# A helical minibinder against ACC deaminase

A methionine sits among the arginines of one target helix, a greasy spot on an otherwise highly charged surface. The target is 1-aminocyclopropane-1-carboxylate (ACC) deaminase from Burkholderia, possibly a single domain of it. All complexes here are models, and the binding outcomes are predictions drawn from them, not measurements.

Target: MPSCDETAAARWWQPPSSPTLVCIVGDDTLPAACCGALANRLAGVPQVALLSCAEPARLHALWLDARERMPAEAAQVERALGRLSRDVRLLLWSQQPASLDWVGGVHGHQTFVVRHCPLTCDETELRRAADAALTLLRSAMRLRIDAEY

Starting binder, 93 residues: HREKLREVMEIIRAAIEAYRRMGSAGHAATRREYKELARRMFDEADEVEEIKEEYREQGSSPEAYREIDRFDDAYFAFLQVTHQLQQALAARH

Folding the sequences together gives this model.
């Protein structure tokens, strides 16, 4: 088996860029097609990034137990989150979002949760996730506009 | 519901056109106008979220979902304009 865990532990479906203010963090509890379908829906919205994290509970344990050097898989997640400006908000999209709660503590990003976690990737669930990200984005953009003066 | 969605889509289209006019004029006075336009558009999008939730709860028709998709298309176009606005404001700093 190829040892490609660094690409499997963290994957960008829509990478961040300078306007990014929201990053959706999905995991492997979602049906396999979910992240790709959501990325397609949000392709025209660079203000929203989409990251998936494999086995978040296991990675959490590895991250906590690092004594001298962070394991490669946890380092992938740390590096991915490190691409995000500190004011980026994380939106957890998972059937078990508590397993992802730790990602906000890696670099100090505020976290939020998609209220309805899908068992399927139907259009209703994709719309709910996209709408949650856009609502969070509007909140972040209002604060940014106000803070500039 | 349908009337409100149409109304917001027209507001979005007018906002995009206003941005283009402001960009061609290229002036510091446009910074406040850009911010006010963005705030208005965010307020309108929040109102539409209530409409979208009502459509989901009612088990709406394919026709209603096509209307939502048209609104989303217009709104995504506005988000592209908002990105350009943010870049224009930063460049004038």
């Amino acid at each position: 088996m190829p040892s490609c865990d660094e690409t499997a532990a963290a994957r960008w479906w829509q990478p961040p860029s300078s306007p990014t203010l929201v990053c959706i963090v999905g995991d492997d509890t979602l049906p396999a097609a979910c992240c790709g379908a959501l990325a397609n829906r949000l392709a025209g919205v660079p203000q929203v990034a989409l990251l998936s994290c494999a086995e978040p509970a296991r990675l959490h344990a590895l991250w906590l137990d690092a004594r001298e050097r962070m394991p490669a898989e946890a380092a992938q997640v740390e590096r991915a989150l490190g691409r995000l400006s500190r004011d980026v908000r994380l939106l957890l999209w998972s059937q078990q979002p508590a397993s992802l709660d730790w990602v906000g503590g890696v670099h100090g990003h505020q976290t939020f949760v998609v209220r309805h976690c899908p068992l399927t990737c139907d259009e209703t669930e994709l719309r709910r996730a996209a709408d949650a990200a856009l609502t969070l984005l509007r909140s972040a953009m209002r604060l940014r506009i106000d803070a500039e003066y | 519901h349908r009337e409100k969605l149409r109304e917001v889509m027209e507001i979005i289209r007018a906002a995009i056109e206003a941005y283009r006019r402001m960009g061609s004029a290229g002036h510091a006075a446009t910074r406040r106008e850009y911010k006010e336009l963005a705030r208005r558009m965010f307020d309108e999008a929040d109102e539409v979220e209530e409409i979208k939730e009502e459509y989901r709860e009612q088990g709406s028709s394919p026709e209603a979902y096509r209307e939502i998709d048209r609104f989303d298309d217009a709104y995504f176009a506005f988000l592209q304009v908002t990105h350009q606005l943010q870049q224009a404001l930063a460049a004038r700093h």

The binder's second helix runs along the target's Arg128, Asp131, Arg138, Met141, Arg142 and Ile145. Its third helix reaches the target's Arg127 and loops around Pro19 and Val45. Every mutation is in the binder, and each mutant is built on and compared with the current lead, initially the starting design.

## The Met141 patch and its flanks

With lysine 35 to valine and phenylalanine 42 to lysine, the binder is predicted to bind much more weakly. No reliable complex emerges. In the current lead, Phe42 lies against the target's Arg138, Met141 and Arg142, where a positive charge is probably unwelcome. Valine also cannot reproduce Lys35's salt bridge to target Glu148.

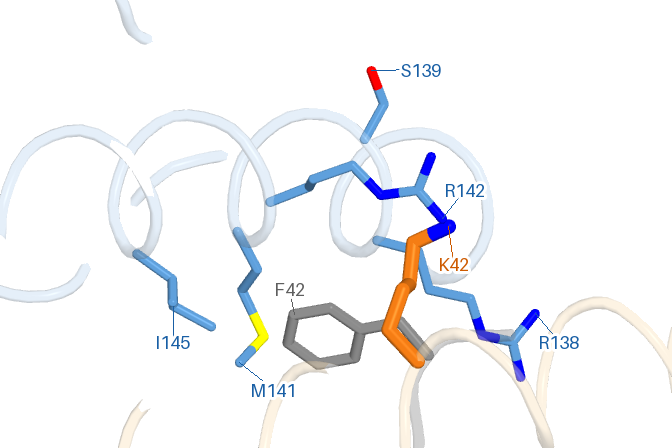
Phenylalanine 42 to lysine beside target Arg138, Met141 and Arg142, with the old side chain gray, the new one orange and target residues blue. Throughout, dashed lines are the polar contacts of just the one model drawn; only those that persist from model to model count as bonds in the text.

Serine 24 to glutamate with glutamate 53 to glutamine gives tighter predicted binding and becomes the current lead. Position 24 has no lasting target contact in either form, and Gln53 gives up a salt bridge to target Arg128. The binder's Lys52 gains packing on target Asp131, and its Gln80 on target Pro46, but the contacts do not clearly explain the improvement.

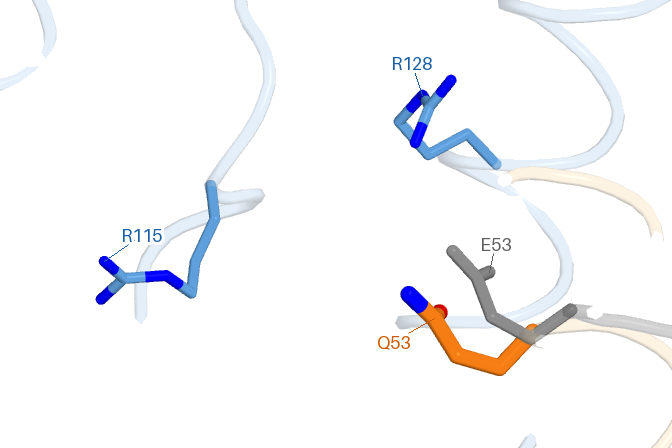
Glutamate 53 to glutamine, with target Arg115 and Arg128.

Arginine 31 to alanine with phenylalanine 42 to leucine leaves predicted binding about the same, and neither is kept. Ala31 loses the target's Tyr149. Leu42 no longer reaches target Ile145 but still covers Arg138, Met141 and Arg142, suggesting that a nonpolar side chain can serve here without a ring.

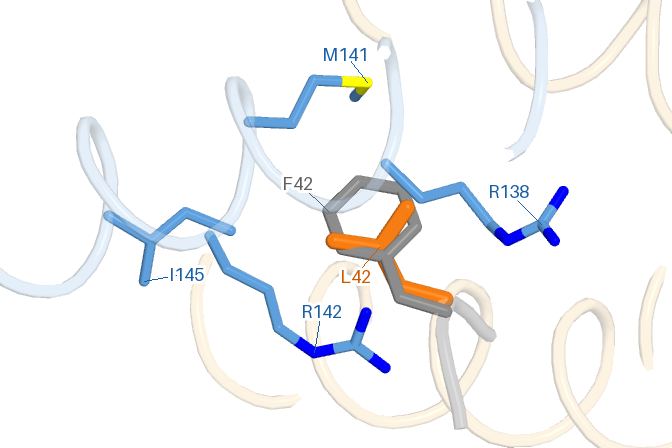
Phenylalanine 42 to leucine, with target Arg138, Met141, Arg142 and Ile145.

The mutant carrying alanine 38 to tyrosine and histidine 83 to lysine is predicted to bind far more weakly. Its placement is uncertain. Ala38 only grazes target Ile145, while His83 rests on target Pro19. Crowding by tyrosine or a charge beside the proline could be responsible.

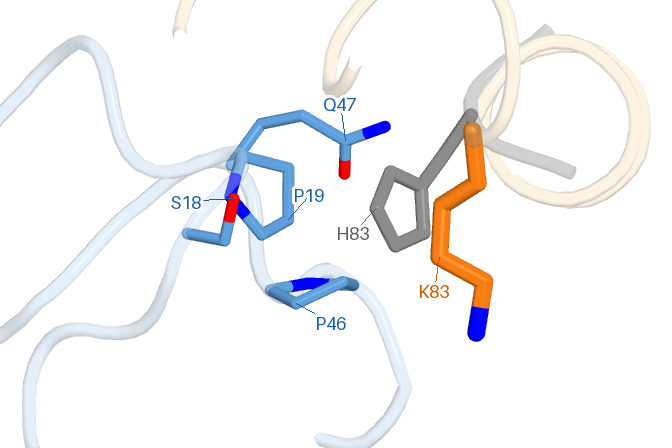
Histidine 83 to lysine, with target Ser18, Pro19, Pro46 and Gln47.

## Around Asp131 and Leu134

Together, aspartate 43 to glutamine, lysine 52 to arginine, arginine 56 to tyrosine and isoleucine 68 to tyrosine make predicted binding much weaker. The model finds no convincing arrangement. The mutations remove the charges behind Asp43's salt bridge to target Arg142 and Arg56's to target Asp131, alter Lys52's pairing with that aspartate, and add bulk near target Arg127. Their effects cannot be separated.

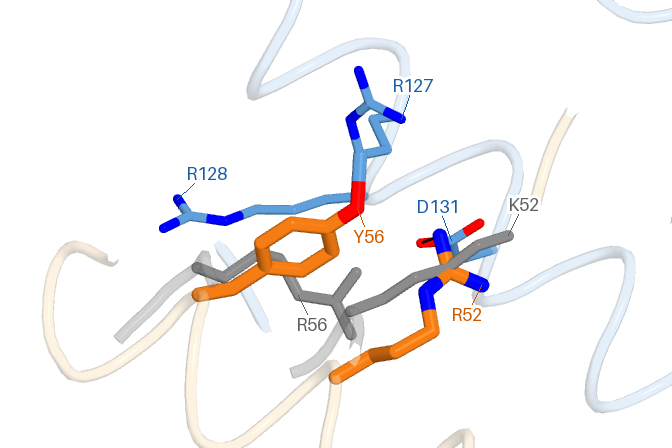
Arginine 56 to tyrosine and lysine 52 to arginine, with target Arg127, Arg128 and Asp131.

Lysine 52 to arginine with phenylalanine 76 to tyrosine is also predicted to bind much more weakly. Arg52 preserves the salt bridge to target Asp131. Tyr76 stays on the target's Val45 and Leu134 but loses its Leu42. A hydroxyl may fit poorly among these nonpolar residues, though such small contact changes hardly account for the drop.

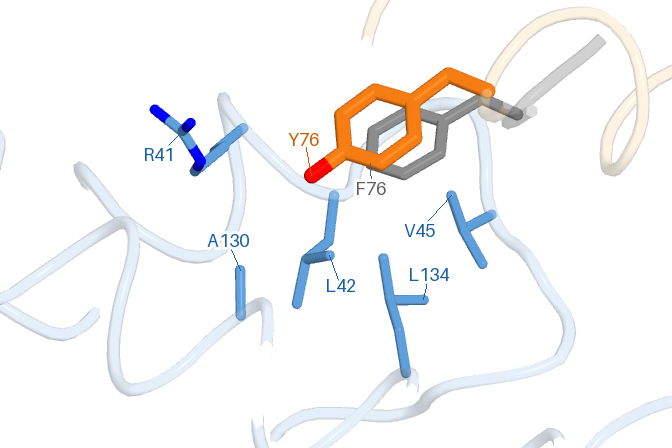
Phenylalanine 76 to tyrosine, with target Leu42, Val45 and Leu134.

## The Ile145 end and the Val45 loop

Lysine 35 to arginine plus phenylalanine 42 to tyrosine yields far weaker predicted binding. Arg35 adds a salt bridge to target Glu148 and a hydrogen bond to target Tyr149. Tyr42 holds most of phenylalanine's contacts, losing target Ile145. Leucine lost that contact too without evident cost, so the contacts leave this result unexplained.

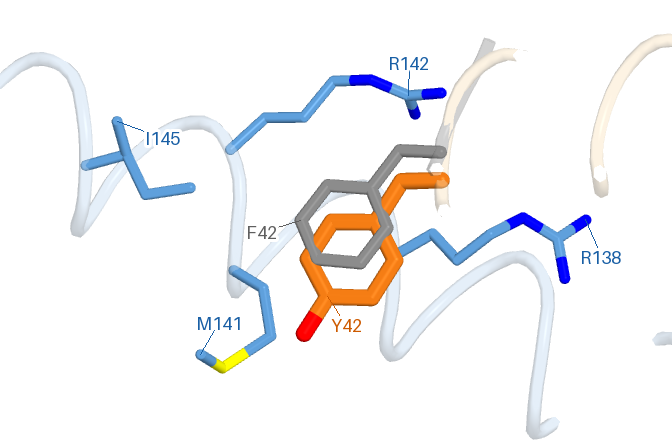
Phenylalanine 42 to tyrosine, with target Arg138, Met141, Arg142 and Ile145.

After tyrosine 34 to phenylalanine and phenylalanine 42 to tryptophan, the binder is expected to bind much more weakly. It has no dependable position on the target. Tyr34 merely brushes the target's Ile145 and Glu148, so the likelier, though unproven, cause is a tryptophan too large for the Met141 patch.

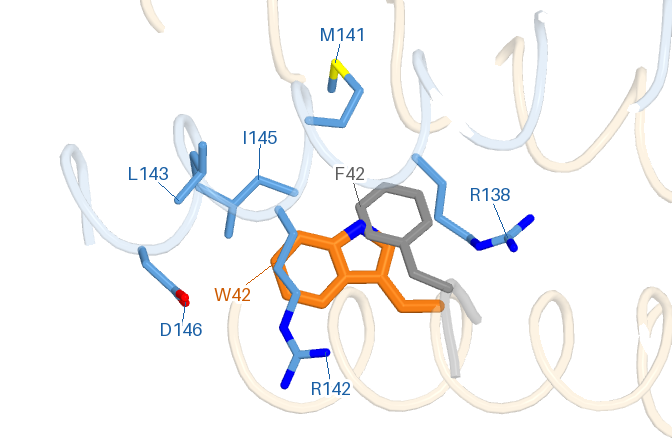
Phenylalanine 42 to tryptophan, with target Arg138, Met141, Arg142 and Ile145.

Phenylalanine 76 to histidine with glutamine 86 to isoleucine is predicted to bind far more weakly, and the complex is poorly defined. Gln86 has no regular target partner in the current lead. Phe76 meets the target's Leu42, Val45 and Leu134, which may disfavor the polar ring of histidine, as they may tyrosine.

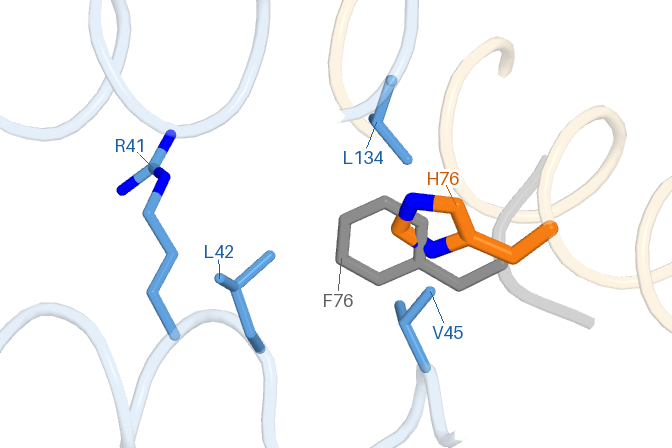
Phenylalanine 76 to histidine, with target Leu42, Val45 and Leu134.

## Along the target's arginines

Alanine 45 to asparagine and tyrosine 65 to glutamate together give much weaker predicted binding, with no trustworthy complex. The binder's Ala45 fits against target Arg138, where asparagine may lack room. Tyr65 lies on target Arg127, and glutamate, despite its complementary charge, offers no comparable flat surface.

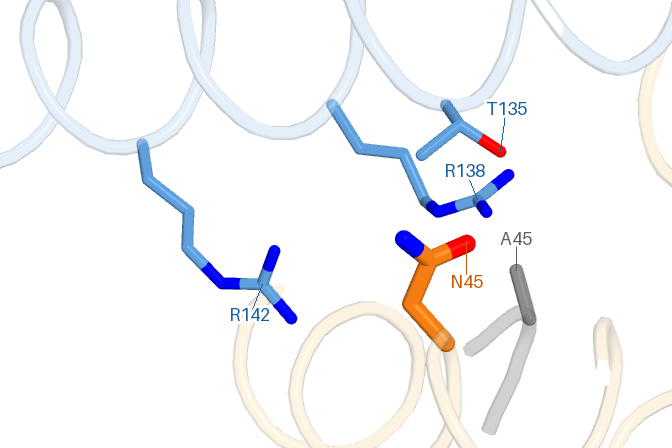
Alanine 45 to asparagine, laid onto the earlier design's pose, with target Thr135, Arg138 and Arg142.

With arginine 39 to histidine and arginine 56 to tyrosine, the binder is predicted to bind more tightly, and both join the current lead. His39 trades a salt bridge to target Asp146 for a hydrogen bond and leans on target Arg142. The binder's Lys35 picks up that salt bridge. Tyr56 spreads over the target's Thr124, Arg127 and Arg128 and hydrogen-bonds to its Asp131. Removing a positive charge beside Arg128 plausibly helps. The earlier loss involving Tyr56 therefore probably depended on its companion mutations.

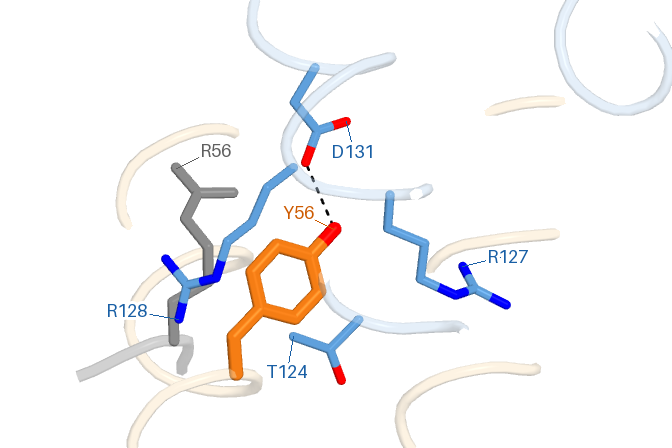
Arginine 56 to tyrosine, with target Thr124, Arg127, Arg128 and Asp131.

Tyrosine 56 to lysine with glutamate 57 to glutamine is predicted to bind much more weakly. No credible complex forms. Lysine removes the ring and restores positive charge near target Arg128, while glutamine neutralizes an acid at that arginine's edge. Both could worsen the charge balance.

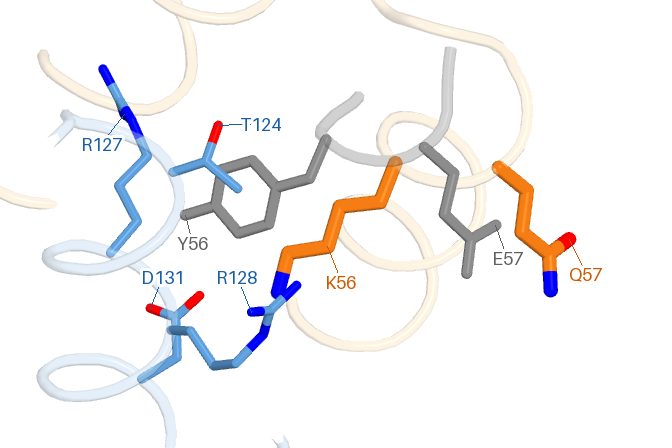
Tyrosine 56 to lysine and glutamate 57 to glutamine, with target Arg127, Arg128 and Asp131.

Combining tyrosine 34 to histidine, phenylalanine 42 to asparagine, lysine 52 to arginine and glutamate 57 to aspartate makes predicted binding far weaker. His34 leaves the target's Ile145 and Tyr149. Asn42 packs only on target Arg138, letting go of Met141 and Ile145. Arg52 keeps its salt bridge, and Asp57 has no stable partner. Lost nonpolar packing is a reasonable explanation.

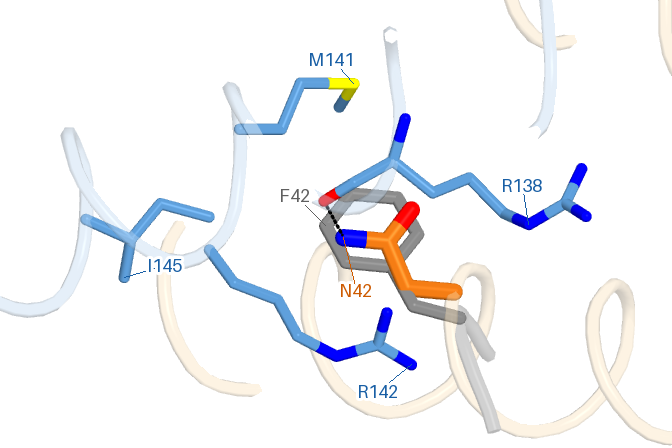
Phenylalanine 42 to asparagine, with target Arg138, Met141, Arg142 and Ile145.

## The rim of the site

Arginine 31 to proline, glutamate 49 to asparagine, phenylalanine 76 to alanine and histidine 83 to alanine together give tighter predicted binding, making this mutant the current lead. Pro31 still touches target Tyr149, and Ala83 target Pro19. Asn49 sacrifices a salt bridge to target Arg138 but removes a negative charge beside target Asp131, which may help. Ala76 only skims the target's Gly44 and Val45, so a ring is dispensable here. No single mutation can be credited.

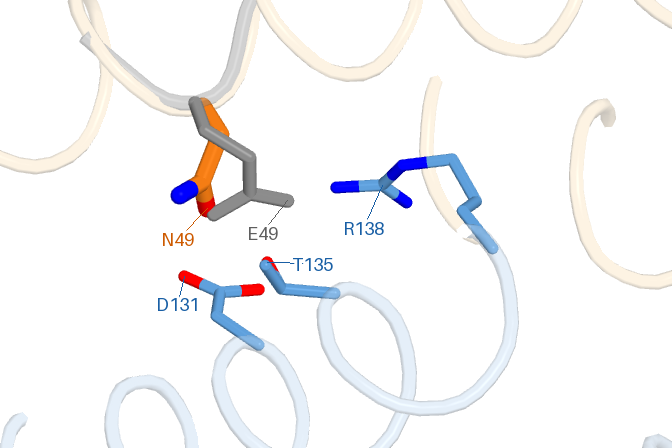
Glutamate 49 to asparagine, with target Asp131, Thr135 and Arg138.

The mutant with tyrosine 34 to tryptophan, aspartate 46 to glutamine, tyrosine 65 to lysine and aspartate 69 to glutamate is predicted to bind much more weakly. Trp34 gains target Tyr149, but Gln46 loses salt bridges to the target's Arg138 and Arg142, and Lys65 leaves target Arg127. Glu69 still pairs with that arginine while approaching the like-charged target Glu123. These costs seem to outweigh the added packing.

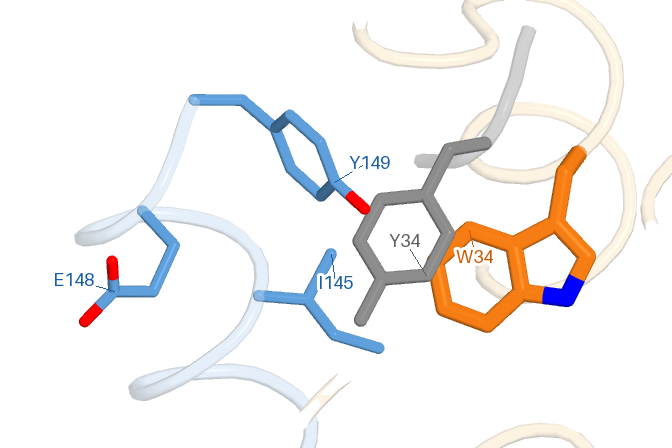
Tyrosine 34 to tryptophan, with target Ile145, Glu148 and Tyr149.

Alanine 77 to glutamate with leucine 89 to methionine barely alters predicted binding, and the current lead stays. Position 77 remains without a steady target contact. The binder's Met89 and Lys35 both gain packing on target Tyr149, with no evident benefit.

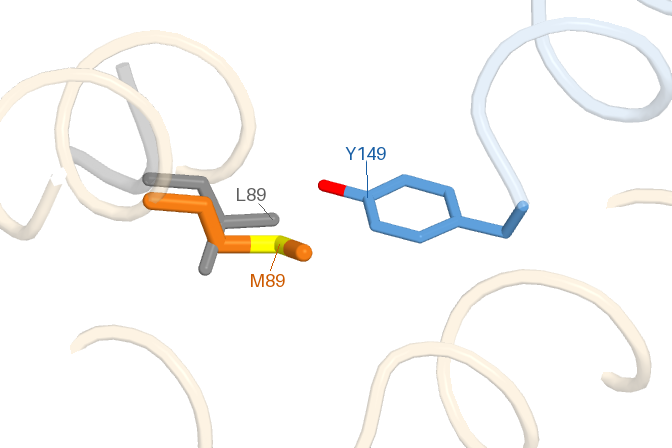
Leucine 89 to methionine, with target Tyr149.

## The whole interface

The best design carries Glu24, Pro31, His39, Asn49, Gln53, Tyr56, Ala76 and Ala83. Its modeled interface is confident, and it is predicted to bind much more tightly than the starting binder.

Final binder: HREKLREVMEIIRAAIEAYRRMGEAGHAATPREYKELAHRMFDEADEVNEIKQEYYEQGSSPEAYREIDRFDDAYAAFLQVTAQLQQALAARH

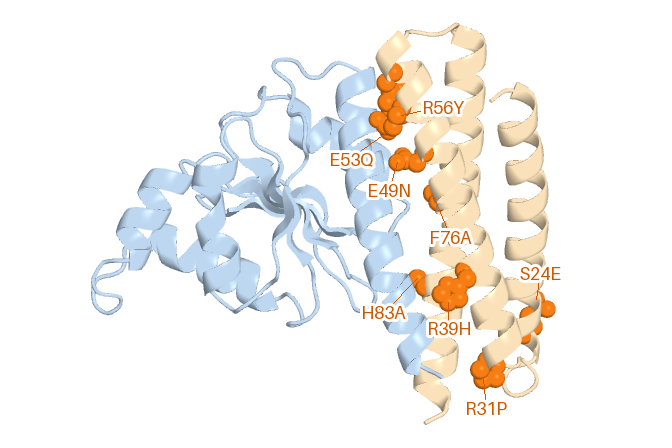
The final complex, target pale blue and binder pale orange, with side chains that differ from the start as orange spheres.

The predictions favor phenylalanine, or possibly leucine, at binder position 42 over target Met141, with the binder's Leu79 and Thr82 alongside. They favor aspartates at binder positions 43, 46 and 69 facing the target's arginines, and lysine at 52 facing Asp131. Tyrosines at binder positions 56 and 65 suit the surface around target Arg127, histidine suits 39, and small side chains fit 38, 45, 76 and 83.

The choices to avoid are polar or oversized residues at binder position 42, polar rings at 76, arginine at 52, and charged replacements for Tyr56 or Tyr65. Each was tested only alongside other mutations, so these warnings remain inferences. Extra salt bridges or packing at the rim do not by themselves bring tighter predicted binding.